Minibinder replacements against Bartonella anhydro-N-acetylmuramic acid kinase

Target, anhydro-N-acetylmuramic acid kinase from Bartonella: MRATKTAIGLMSGTSMDGIDAAVLVSDGENEIKIIGHLSSQYDTNFRKRLKEILDDVTEVKSRDELPVAALTIERELTLRHADIVKKLLKKYGMLPADVNLVGFHGQTILHKPESGLTIQLGDGKLLAQNCGIDVIFDLRSNDMKHGGQGAPLVPVYHRALIKKMKGKIDFPVAFVNIGGISNLTFIGKNDELYAFDCGPGNVLIDQWMSLRRDKPYDRNGEAGLHGTIIEPIVEAYRHHPFFNEKKSGSLDWRSFEPLSDNTISVEDGAATLSFITAYGIVNSFRHLPILPKTLVVSGGGAYNHAIMASLESLAKEYDIVTLTAQSLNLSSDFIEAEAWAYLAIRSSYGLPITFPTTTGCSSPQSGGVLAKHGF

Starting minibinder, 64 residues: MFRDRYRFRFLGRDFFLDERDRSEDNFDRFFDKNLRPYFKGLRSAYNFFKKIQYQKFKKFLRRR

Modelled complex:
């Protein structure tokens, strides 16, 4: 069919922790061979400067309005991405000529789908020149021009990964990532693809642990495992409009107020919020054409045993088997970077990367802008 | 005879609001009397739930 290409994917998430990179070989369809990965963290000073720009730049209407300070950070960000590309190549004994494409997500600074506006910091031309590899970047803009939300883009990669599991797990499959929020990709027996947000993932639990214990998260779900779920709190959160909307969509996590009651134990709060995360995932099945038979869980929340216990318990009521992505030998830490490599290859072939049932676009859309390294 | 009331369910019980509860003071009084006992000591959860229901109730009244 299509020839395979080798691509590097680069991902810098909303956490602003650093850069994840992955290299893989794919035909843009079902053939996927992961070669390797590398991550780097931003130093504290750069992270602070990046956060200040993201907080300050809220009202621009286009890239042309970006202040000089944002463009300065964009250049520095781009050179840091070029550096990790070079280090990744060295780690795996590769030369720039061995790689066809770099998929460059960049750093989202603004995303206003209601206004058709999405801006990622990242200079694709500079990256291509500096690393000596053609770059595909700006993968969200075409989707939004065609009525989409500009996110999520990873679902087509989730489908490709999960299709390799035919014969090992029962379809339909719900692939759920538990990050700060929880999101779901549904893969049907006939390659049907749906994607949407489910609810809070770790965010409410993390806020609770920060408030009560000055800790960034509930490690392994230790607090939640020792707590008792508080029914009035669960019932109050279940009334949130997001859990009751007919149409699936994207979550603004800030619309869920943090739990701050100090009259209950840290353990009881963590258990209760872990159950709310699990509830959001199972409740979101109302948006699916049929129930999944298998639920595959990825992301940092998959290591939270309180979340997973509640999720397994709720899913069992529908005879749904719950598995972790780790148990299937899927990389939970680098899936997004891998996805950007895969998306670059699909873009290069003009293959769709977004769909009406994922982003809400009018019809399947490709995307991305090519920057050649020799120009 | 004919009931045109906003309804929500909480912990297996139904609660109803109508035009008499339209003002924020009357809404708060309804909630303090009927819902606060279920939230004993859970001030943030109570306020969160009340805010949600107040917004839904206002929307219901406009649609009429």
């Amino acid at each position: 069919m299509r020839a395979t290409k080798t691509a590097i994917g680069l991902m810098s998430g909303t956490s602003m922790d650093g850069i994840d990179a992955a290299v893989l070989v794919s035909d843009g369809e079902n053939e996927i061979k992961i070669i390797g990965h590398l991550s780097s963290q931003y130093d504290t000073n750069f992270r602070k400067r990046l956060k200040e720009i993201l907080d300050d730049v809220t009202e621009v209407k286009s890239r042309d309005e970006l202040p000089v300070a944002a463009l300065t950070i964009e250049r520095e960000l781009t050179l840091r991405h070029a550096d990790i590309v070079k280090k990744l190549l060295k780690k795996y004994g590769m030369l720039p000529a061995d790689v066809n494409l770099v998929g460059f997500h960049g750093q989202t600074i603004l995303h206003k789908p209601e206004s058709g506006l999405t801006i990622q910091l990242g200079d694709g031309k500079l990256l291509a020149q500096n690393c000596g590899i053609d770059v595909i970047f700006d993968l969200r803009s075409n989707d939004m021009k065609h009525g989409g939300q500009g996110a999520p883009l990873v679902p087509v990669y989730h489908r490709a990964l999960i299709k390799k599991m035919k014969g090992k797990i029962d379809f339909p499959v719900a692939f759920v990532n538990i990050g700060g929020i929880s999101n779901l990709t549904f893969i049907g027996k006939n390659d049907e693809l749906y994607a949407f947000d489910c609810g809070p993932g770790n965010v409410l639990i993390d806020q609770w642990m920060s408030l009560r214990r000055d800790k960034p998260y509930d490690r392994n779900g230790e607090a939640g495992l020792h707590g008792t779920i508080i029914e009035p709190i669960v019932e109050a959160y279940r009334h949130h409009p997001f859990f009751n909307e007919k149409k699936s969509g994207s979550l603004d996590w800030r619309s869920f107020e943090p739990l701050s009651d100090n009259t209950i134990s840290v353990e009881d709060g963590a258990a209760t919020l872990s159950f709310i995360t699990a509830y959001g995932i199972v409740n979101s099945f109302r948006h699916l054409p049929i129930l999944p038979k298998t639920l595959v869980v990825s992301g940092g929340g998959a290591y939270n045993h309180a979340i997973m216990a509640s999720l397994e318990s709720l899913a069992k009521e529908y005879d749904i088997v719950t598995l972790t992505a780790q148990s299937l030998n899927l990389s939970s830490d680098f899936i997004e970077a891998e996805a950007w490599a895969y998306l670059a290859i699909r873009s290069s072939y003009g293959l769709p990367i977004t769909f009406p049932t994922t982003t809400g676009c009018s019809s399947p859309q490709s995307g991305g802008v090519l920057a050649k390294h020799g120009f | 005879m004919f009931r045109d009331r906003y309804r929500f369910r909480f912990l297996g019980r139904d609660f109803f609001l109508d035009e008499r509860d339209r003002s924020e003071d009357n809404f708060d009084r309804f909630f303090d009397k009927n819902l606060r006992p279920y939230f004993k000591g859970l001030r943030s959860a109570y306020n969160f739930f009340k805010k949600i229901q107040y917004q839904k109730f206002k929307k219901f009244l406009r649609r009429r």

The site on the target has a helical part, running from E231 through H239, and loop residues that include H240 and E257 to T263. The starting binder meets it with the end of its first strand, its two helices and the adjoining loops.

All structures here are computed, and each effect on binding is a prediction from the modelled interface rather than a measurement. Each mutant is made from and compared with the template, meaning the best design so far.

Mutant 1. Predicted binding by the F39I+F49L variant trails far behind that of the template. In the template, binder F39 in helix 1 rests on target A236, and F49 in helix 2 covers A236 and H239. The mutant cannot be placed on the target with confidence. Two smaller aliphatic side chains may leave the surface around A236 poorly covered, but this pair does not show which replacement matters more.

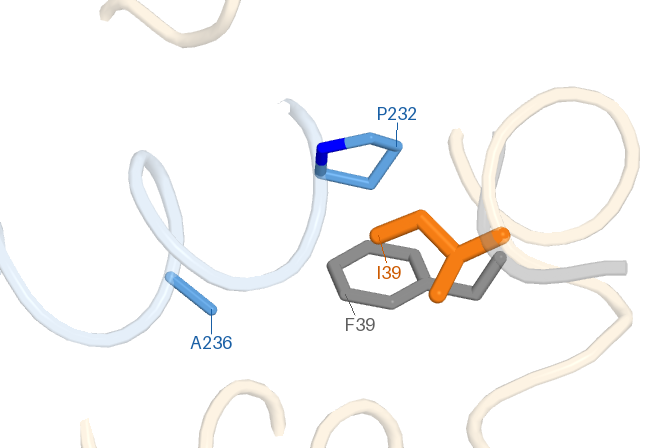
F39I laid onto the template's pose near target P232 and A236, with the old side chain in gray, the new one in orange and target residues in blue. The close-ups each come from a single predicted structure, whose polar contacts are dashed; some don't hold up in repeat predictions, and the text doesn't count them.

Mutant 2. The prediction makes F10R a heavy loser for binding the target. Binder F10, in strand 1, lies against target P232 and E235, whereas the arginine mutant has no reliable docked position. Although arginine could in principle pair with a glutamate, the likely need here is a nonpolar face against the proline ring and the carbon stem of E235.

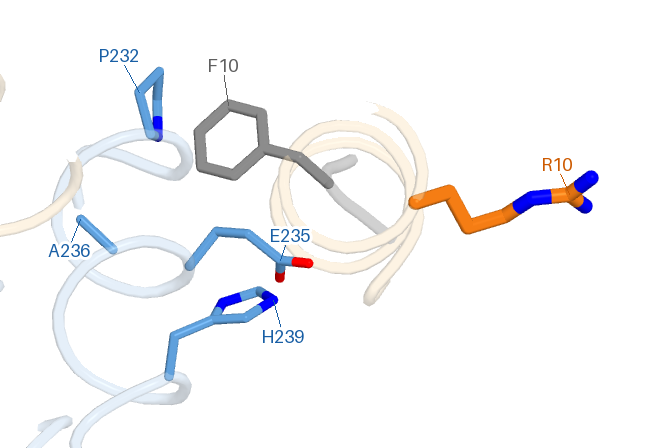
F10R superimposed on the template's pose, with target P232, E235, A236 and H239.

Mutant 3. The F48H form of the binder is predicted to grip the target less tightly. Binder F48, in helix 2, packs against target Y237, H240 and E257, and histidine keeps only E257. Elsewhere, target P232 gains a contact with binder F39 and loses one with L11. The more polar ring seems a poorer partner for the nonpolar surface around Y237.

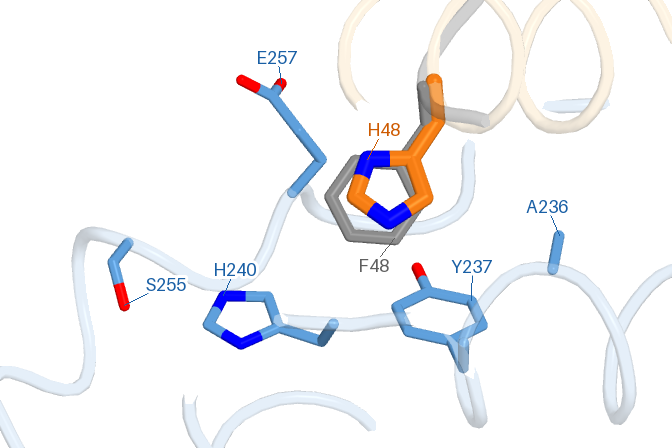
F48H among target A236, Y237, H240, S255 and E257.

Mutant 4. Should the binder carry L11K, its affinity for the target is expected to fall steeply. Binder L11 sits in the loop after strand 1, touching target E231, P232 and E235 and making a backbone hydrogen bond to E235. With lysine, no dependable pose emerges. The nearby glutamates make a positive charge look attractive, but the leucine's nonpolar packing appears to be worth more.

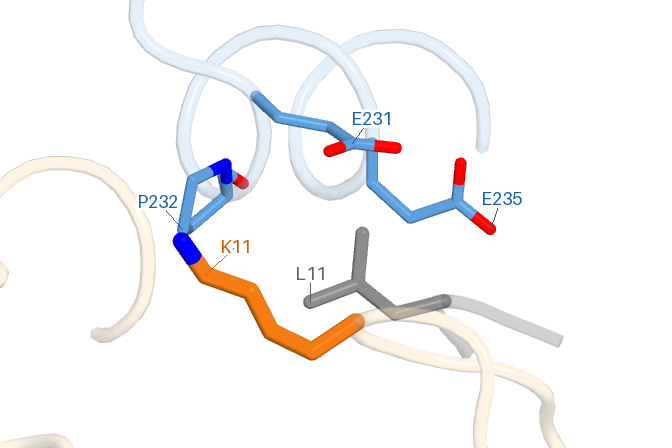
L11K overlaid on the template's pose beside target E231, P232 and E235.

Mutant 5. Modelled binding by the L11R variant falls short of that of the template. Arginine keeps the backbone hydrogen bond and the packing with target E235, but gives up E231 and P232 and forms no salt bridge. Neighbouring binder F10 also comes off P232. Together with the lysine result, this suggests that a long, positively charged side chain is a poor cover for this end of the target helix.

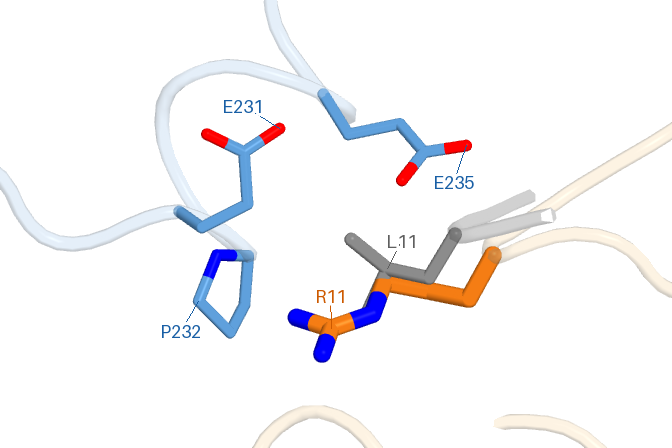
L11R next to target E231, P232 and E235.

Mutant 6. L11Y+L42V comes out as a predicted loser for binding, by a wide margin. In the template, binder L11 covers target E231, P232 and E235, while L42, in the loop between the helices, packs against I233 and D261. The mutant's placement is too uncertain to read contacts from. Tyrosine may be too bulky or polar for position 11, though the valine could also contribute.

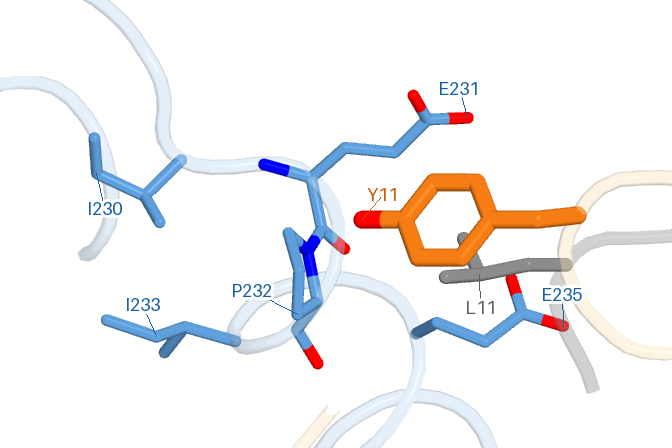
L11Y set onto the template's pose, with target I230, E231, P232, I233 and E235.

Mutant 7. The R9H+L42V form is predicted to grip the target about as tightly as the template. Binder position 9 hydrogen-bonds to target H239 through its backbone, which histidine does as arginine did. V42 keeps the leucine's contacts with I233 and D261, while binder A45 picks up I233 and loses its backbone bond to D261. Since valine is tolerated here, L11Y becomes the likelier cause of the loss in mutant 6.

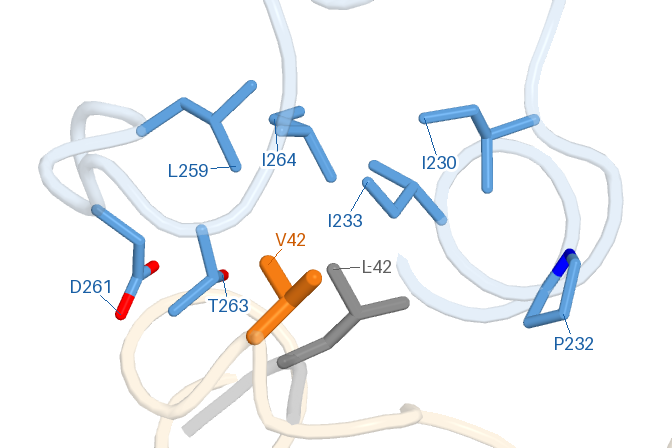
L42V with target I230, P232, I233, L259, D261, T263 and I264.

Mutant 8. With A45N+F48V, the binder's computed affinity for the target drops sharply. Binder A45, near the start of helix 2, makes a backbone hydrogen bond to target D261, and F48 reaches Y237, H240 and E257. The mutant yields no trustworthy complex. Asparagine may crowd the close approach to D261, or valine may be too short to fill in for the ring, and the two effects cannot be separated.

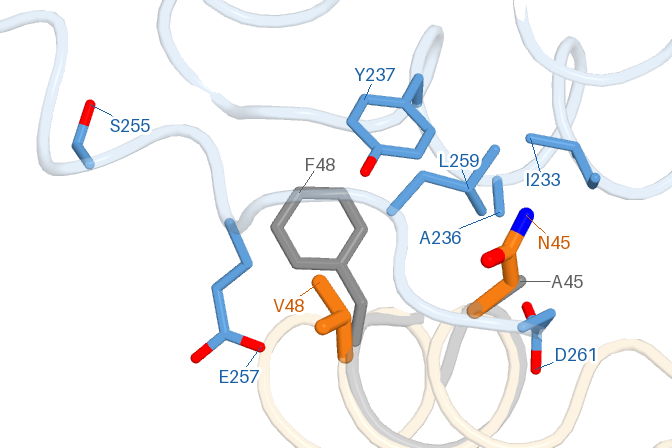
F48V and A45N mapped onto the template's pose, with target I233, A236, Y237, S255, E257, L259 and D261.

Mutant 9. Predicted binding by the F48I variant surpasses that of the template. Isoleucine keeps target Y237 and E257 and exchanges H240 for the nonpolar L259. Binder S44 and K51 add packing against D261 and E257 respectively, although L11 slips off P232. Set beside the histidine result, this suggests that position 48 needs a well-fitting hydrophobic side chain and can do without a ring. The F48I mutant becomes the template.

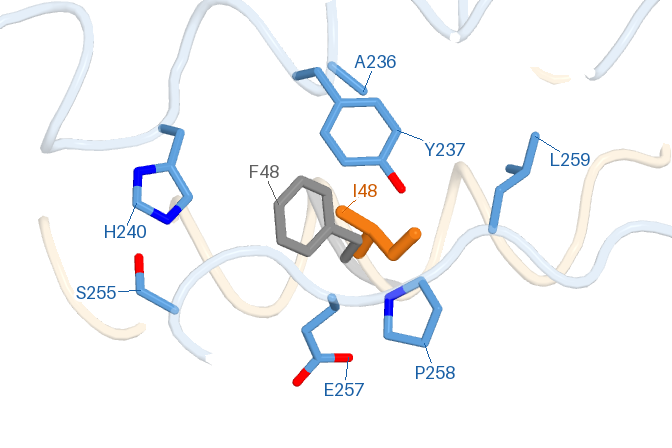
F48I surrounded by target A236, Y237, H240, S255, E257, P258 and L259.

Mutant 10. On the computed evidence, I52S is a loser for binding the target. Binder I52, in helix 2, packs against target H239 and H240, while serine only grazes H239 and P241. Binder A45 gains I233, but packing is lost between binder I48 and L259, K51 and E257, and K56 and P241. A small polar side chain probably leaves a gap by the histidines and loosens the seating of the helix.

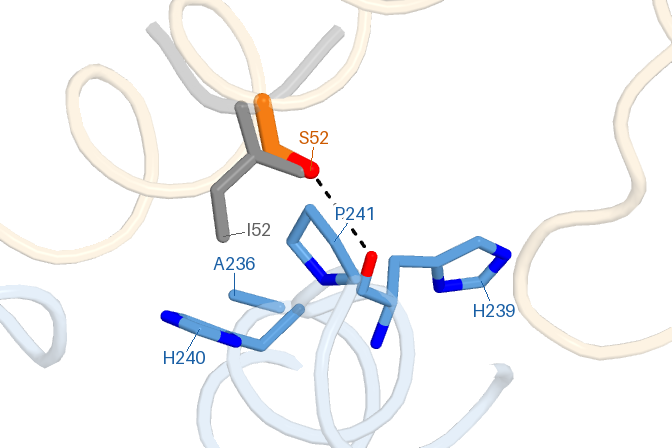
I52S facing target A236, H239, H240 and P241.

Mutant 11. The L42E+K51M form is expected to grip the target far less tightly. In the template, binder L42 touches target I233 and D261, and K51 makes a salt bridge with E257. The mutant has no credible binding pose. Glutamate would put a negative charge beside D261 and the nonpolar I233, and methionine cannot make the salt bridge, so either replacement could be responsible.

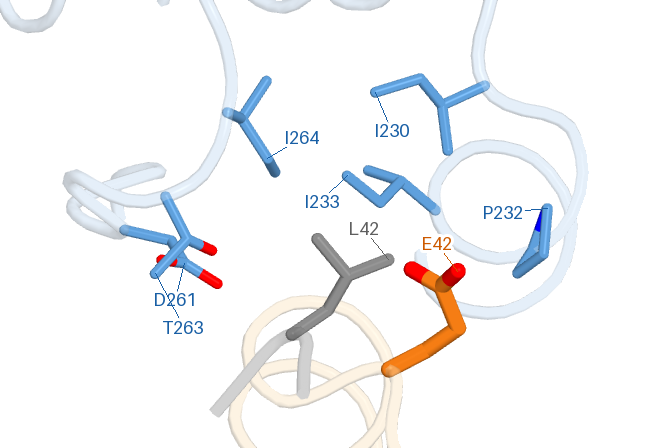
L42E with target I230, P232, I233, D261, T263 and I264.

Mutant 12. Should the binder carry L11M+F49L, its predicted affinity holds roughly steady. M11 keeps the leucine's contacts with target E231 and E235 and reaches P232, and L49 covers A236 and H239 as phenylalanine did. Binder F8 and Q53 gain contacts with H239, and A45 with I233, while I48 leaves L259 and K51 loses its packing on E257. Both positions seem to accept another nonpolar side chain. This casts suspicion on F39I in mutant 1, though the template has changed since then and the template here is kept.

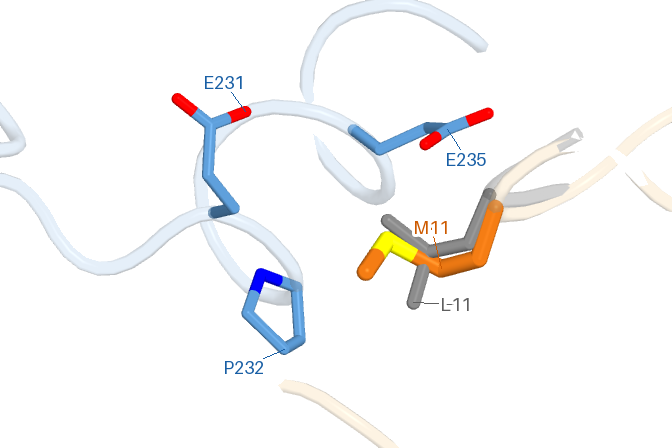
L11M against target E231, P232 and E235.

Mutant 13. Computed binding by the D21Y+R43S variant exceeds that of the template. Binder position 21, in a loop, has no lasting contact with the target as either residue. At the start of helix 2, S43 keeps the backbone hydrogen bond that arginine made to target D261. Binder A45 gains I233 and I48 loses L259. These contacts do not explain the gain, and neither replacement can be credited alone. Both are carried into the template.

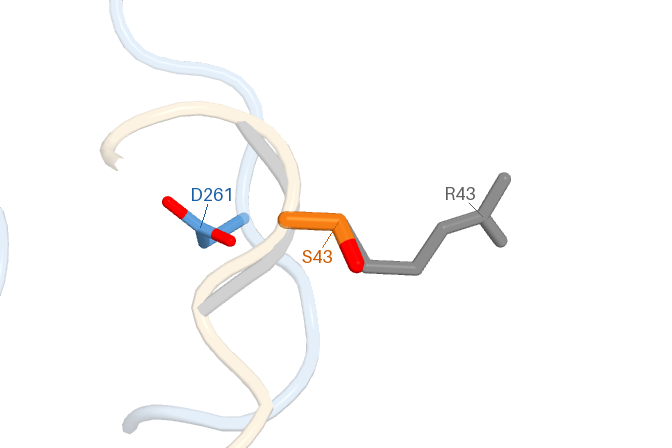
R43S beside target D261.

Mutant 14. The prediction makes N47R+Q53I a winner for binding the target. Both positions lie in binder helix 2, and position 47 makes no steady target contact before or after. Q53 only brushes target H239, whereas I53 packs against it, and binder A45 loses its contact with I233. Extra nonpolar cover for the histidine ring is a plausible reason, although N47R may contribute indirectly. The template takes on both replacements.

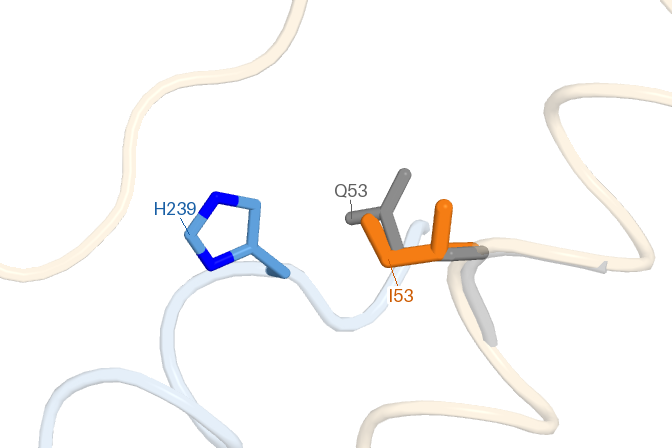
Q53I beside target H239.

Mutant 15. The F49Y+I53T form is modelled as gripping the target much less tightly. Binder Y49 still packs against target A236 and H239, but T53 loses the isoleucine's hold on H239. Both replacements add a hydroxyl to a nonpolar patch. The lost packing may matter, as may the cost of burying the tyrosine hydroxyl, and this pair does not distinguish them.

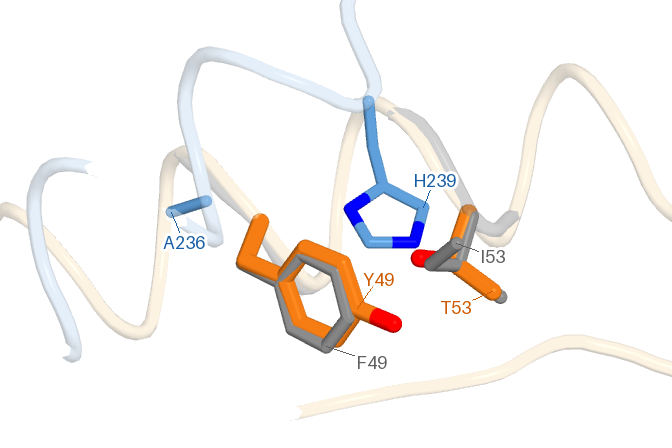
F49Y and I53T with target A236 and H239.

Mutant 16. With D25E+K59E, the binder's affinity for the target is expected to stay about level. Binder positions 25, in helix 1, and 59, in helix 2, have no persistent target contact in either design. That probably explains why even a charge reversal makes little difference. The template is unchanged.

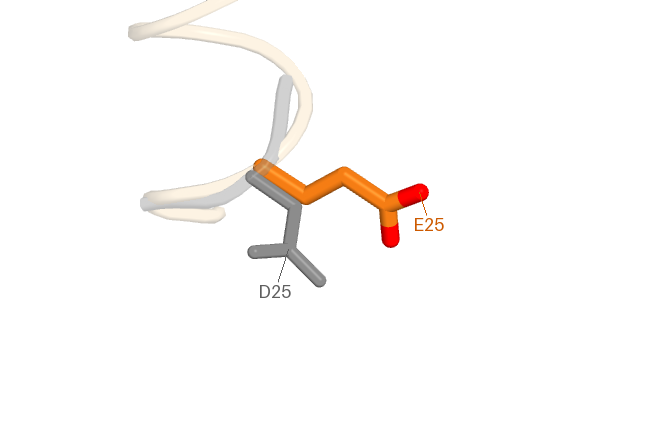
D25E, with no target residue close enough to be drawn.

The best design is mutant 14, which carries D21Y+R43S+N47R+F48I+Q53I relative to the start. Its interface is modelled with confidence, and it is predicted to bind far better than the starting binder.

Final minibinder: MFRDRYRFRFLGRDFFLDERYRSEDNFDRFFDKNLRPYFKGLSSAYRIFKKIIYQKFKKFLRRR

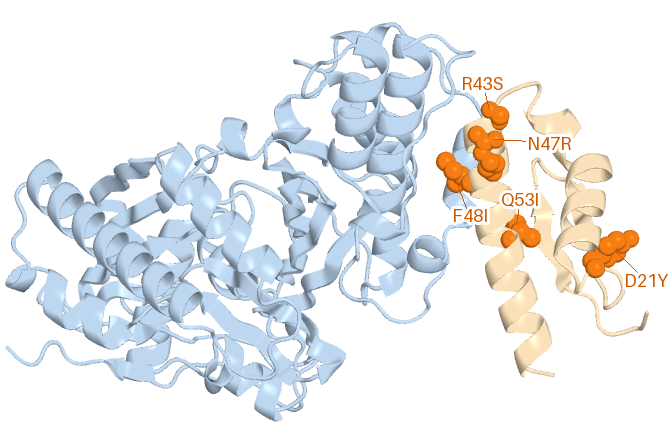
The whole final complex, with the target in pale blue, the binder in pale orange and the side chains that differ from the start as orange spheres.

For this target, the predictions favor nonpolar cover along the helix from E231 to H239, despite its glutamates. On the binder, that means phenylalanine at 10, leucine or methionine at 11, and probably phenylalanine at 39, against target E231, P232, E235 and A236. Phenylalanine or leucine at 49, with isoleucines at 52 and 53, covers the region around H239. At 48, isoleucine is the best residue tried against target Y237, E257 and L259, and leucine or valine at 42 suits I233.

The favored designs also keep a set of polar anchors. The backbone of binder residues 43 to 45 bonds to target D261, S44 bonds to S260, and K51 pairs with E257. Backbone bonds from positions 9 and 11, and a bond from K56 to the backbone of H239, hold the target helix. Positions 9 and 43 appear to leave some freedom of side chain.

The predictions argue against arginine at 10, lysine or arginine at 11, histidine at 48 and serine at 52. Tyrosine at 11 or 49, isoleucine at 39, glutamate at 42, asparagine at 45, valine at 48, methionine at 51 and threonine at 53 also warrant caution, though each appears only as part of a pair.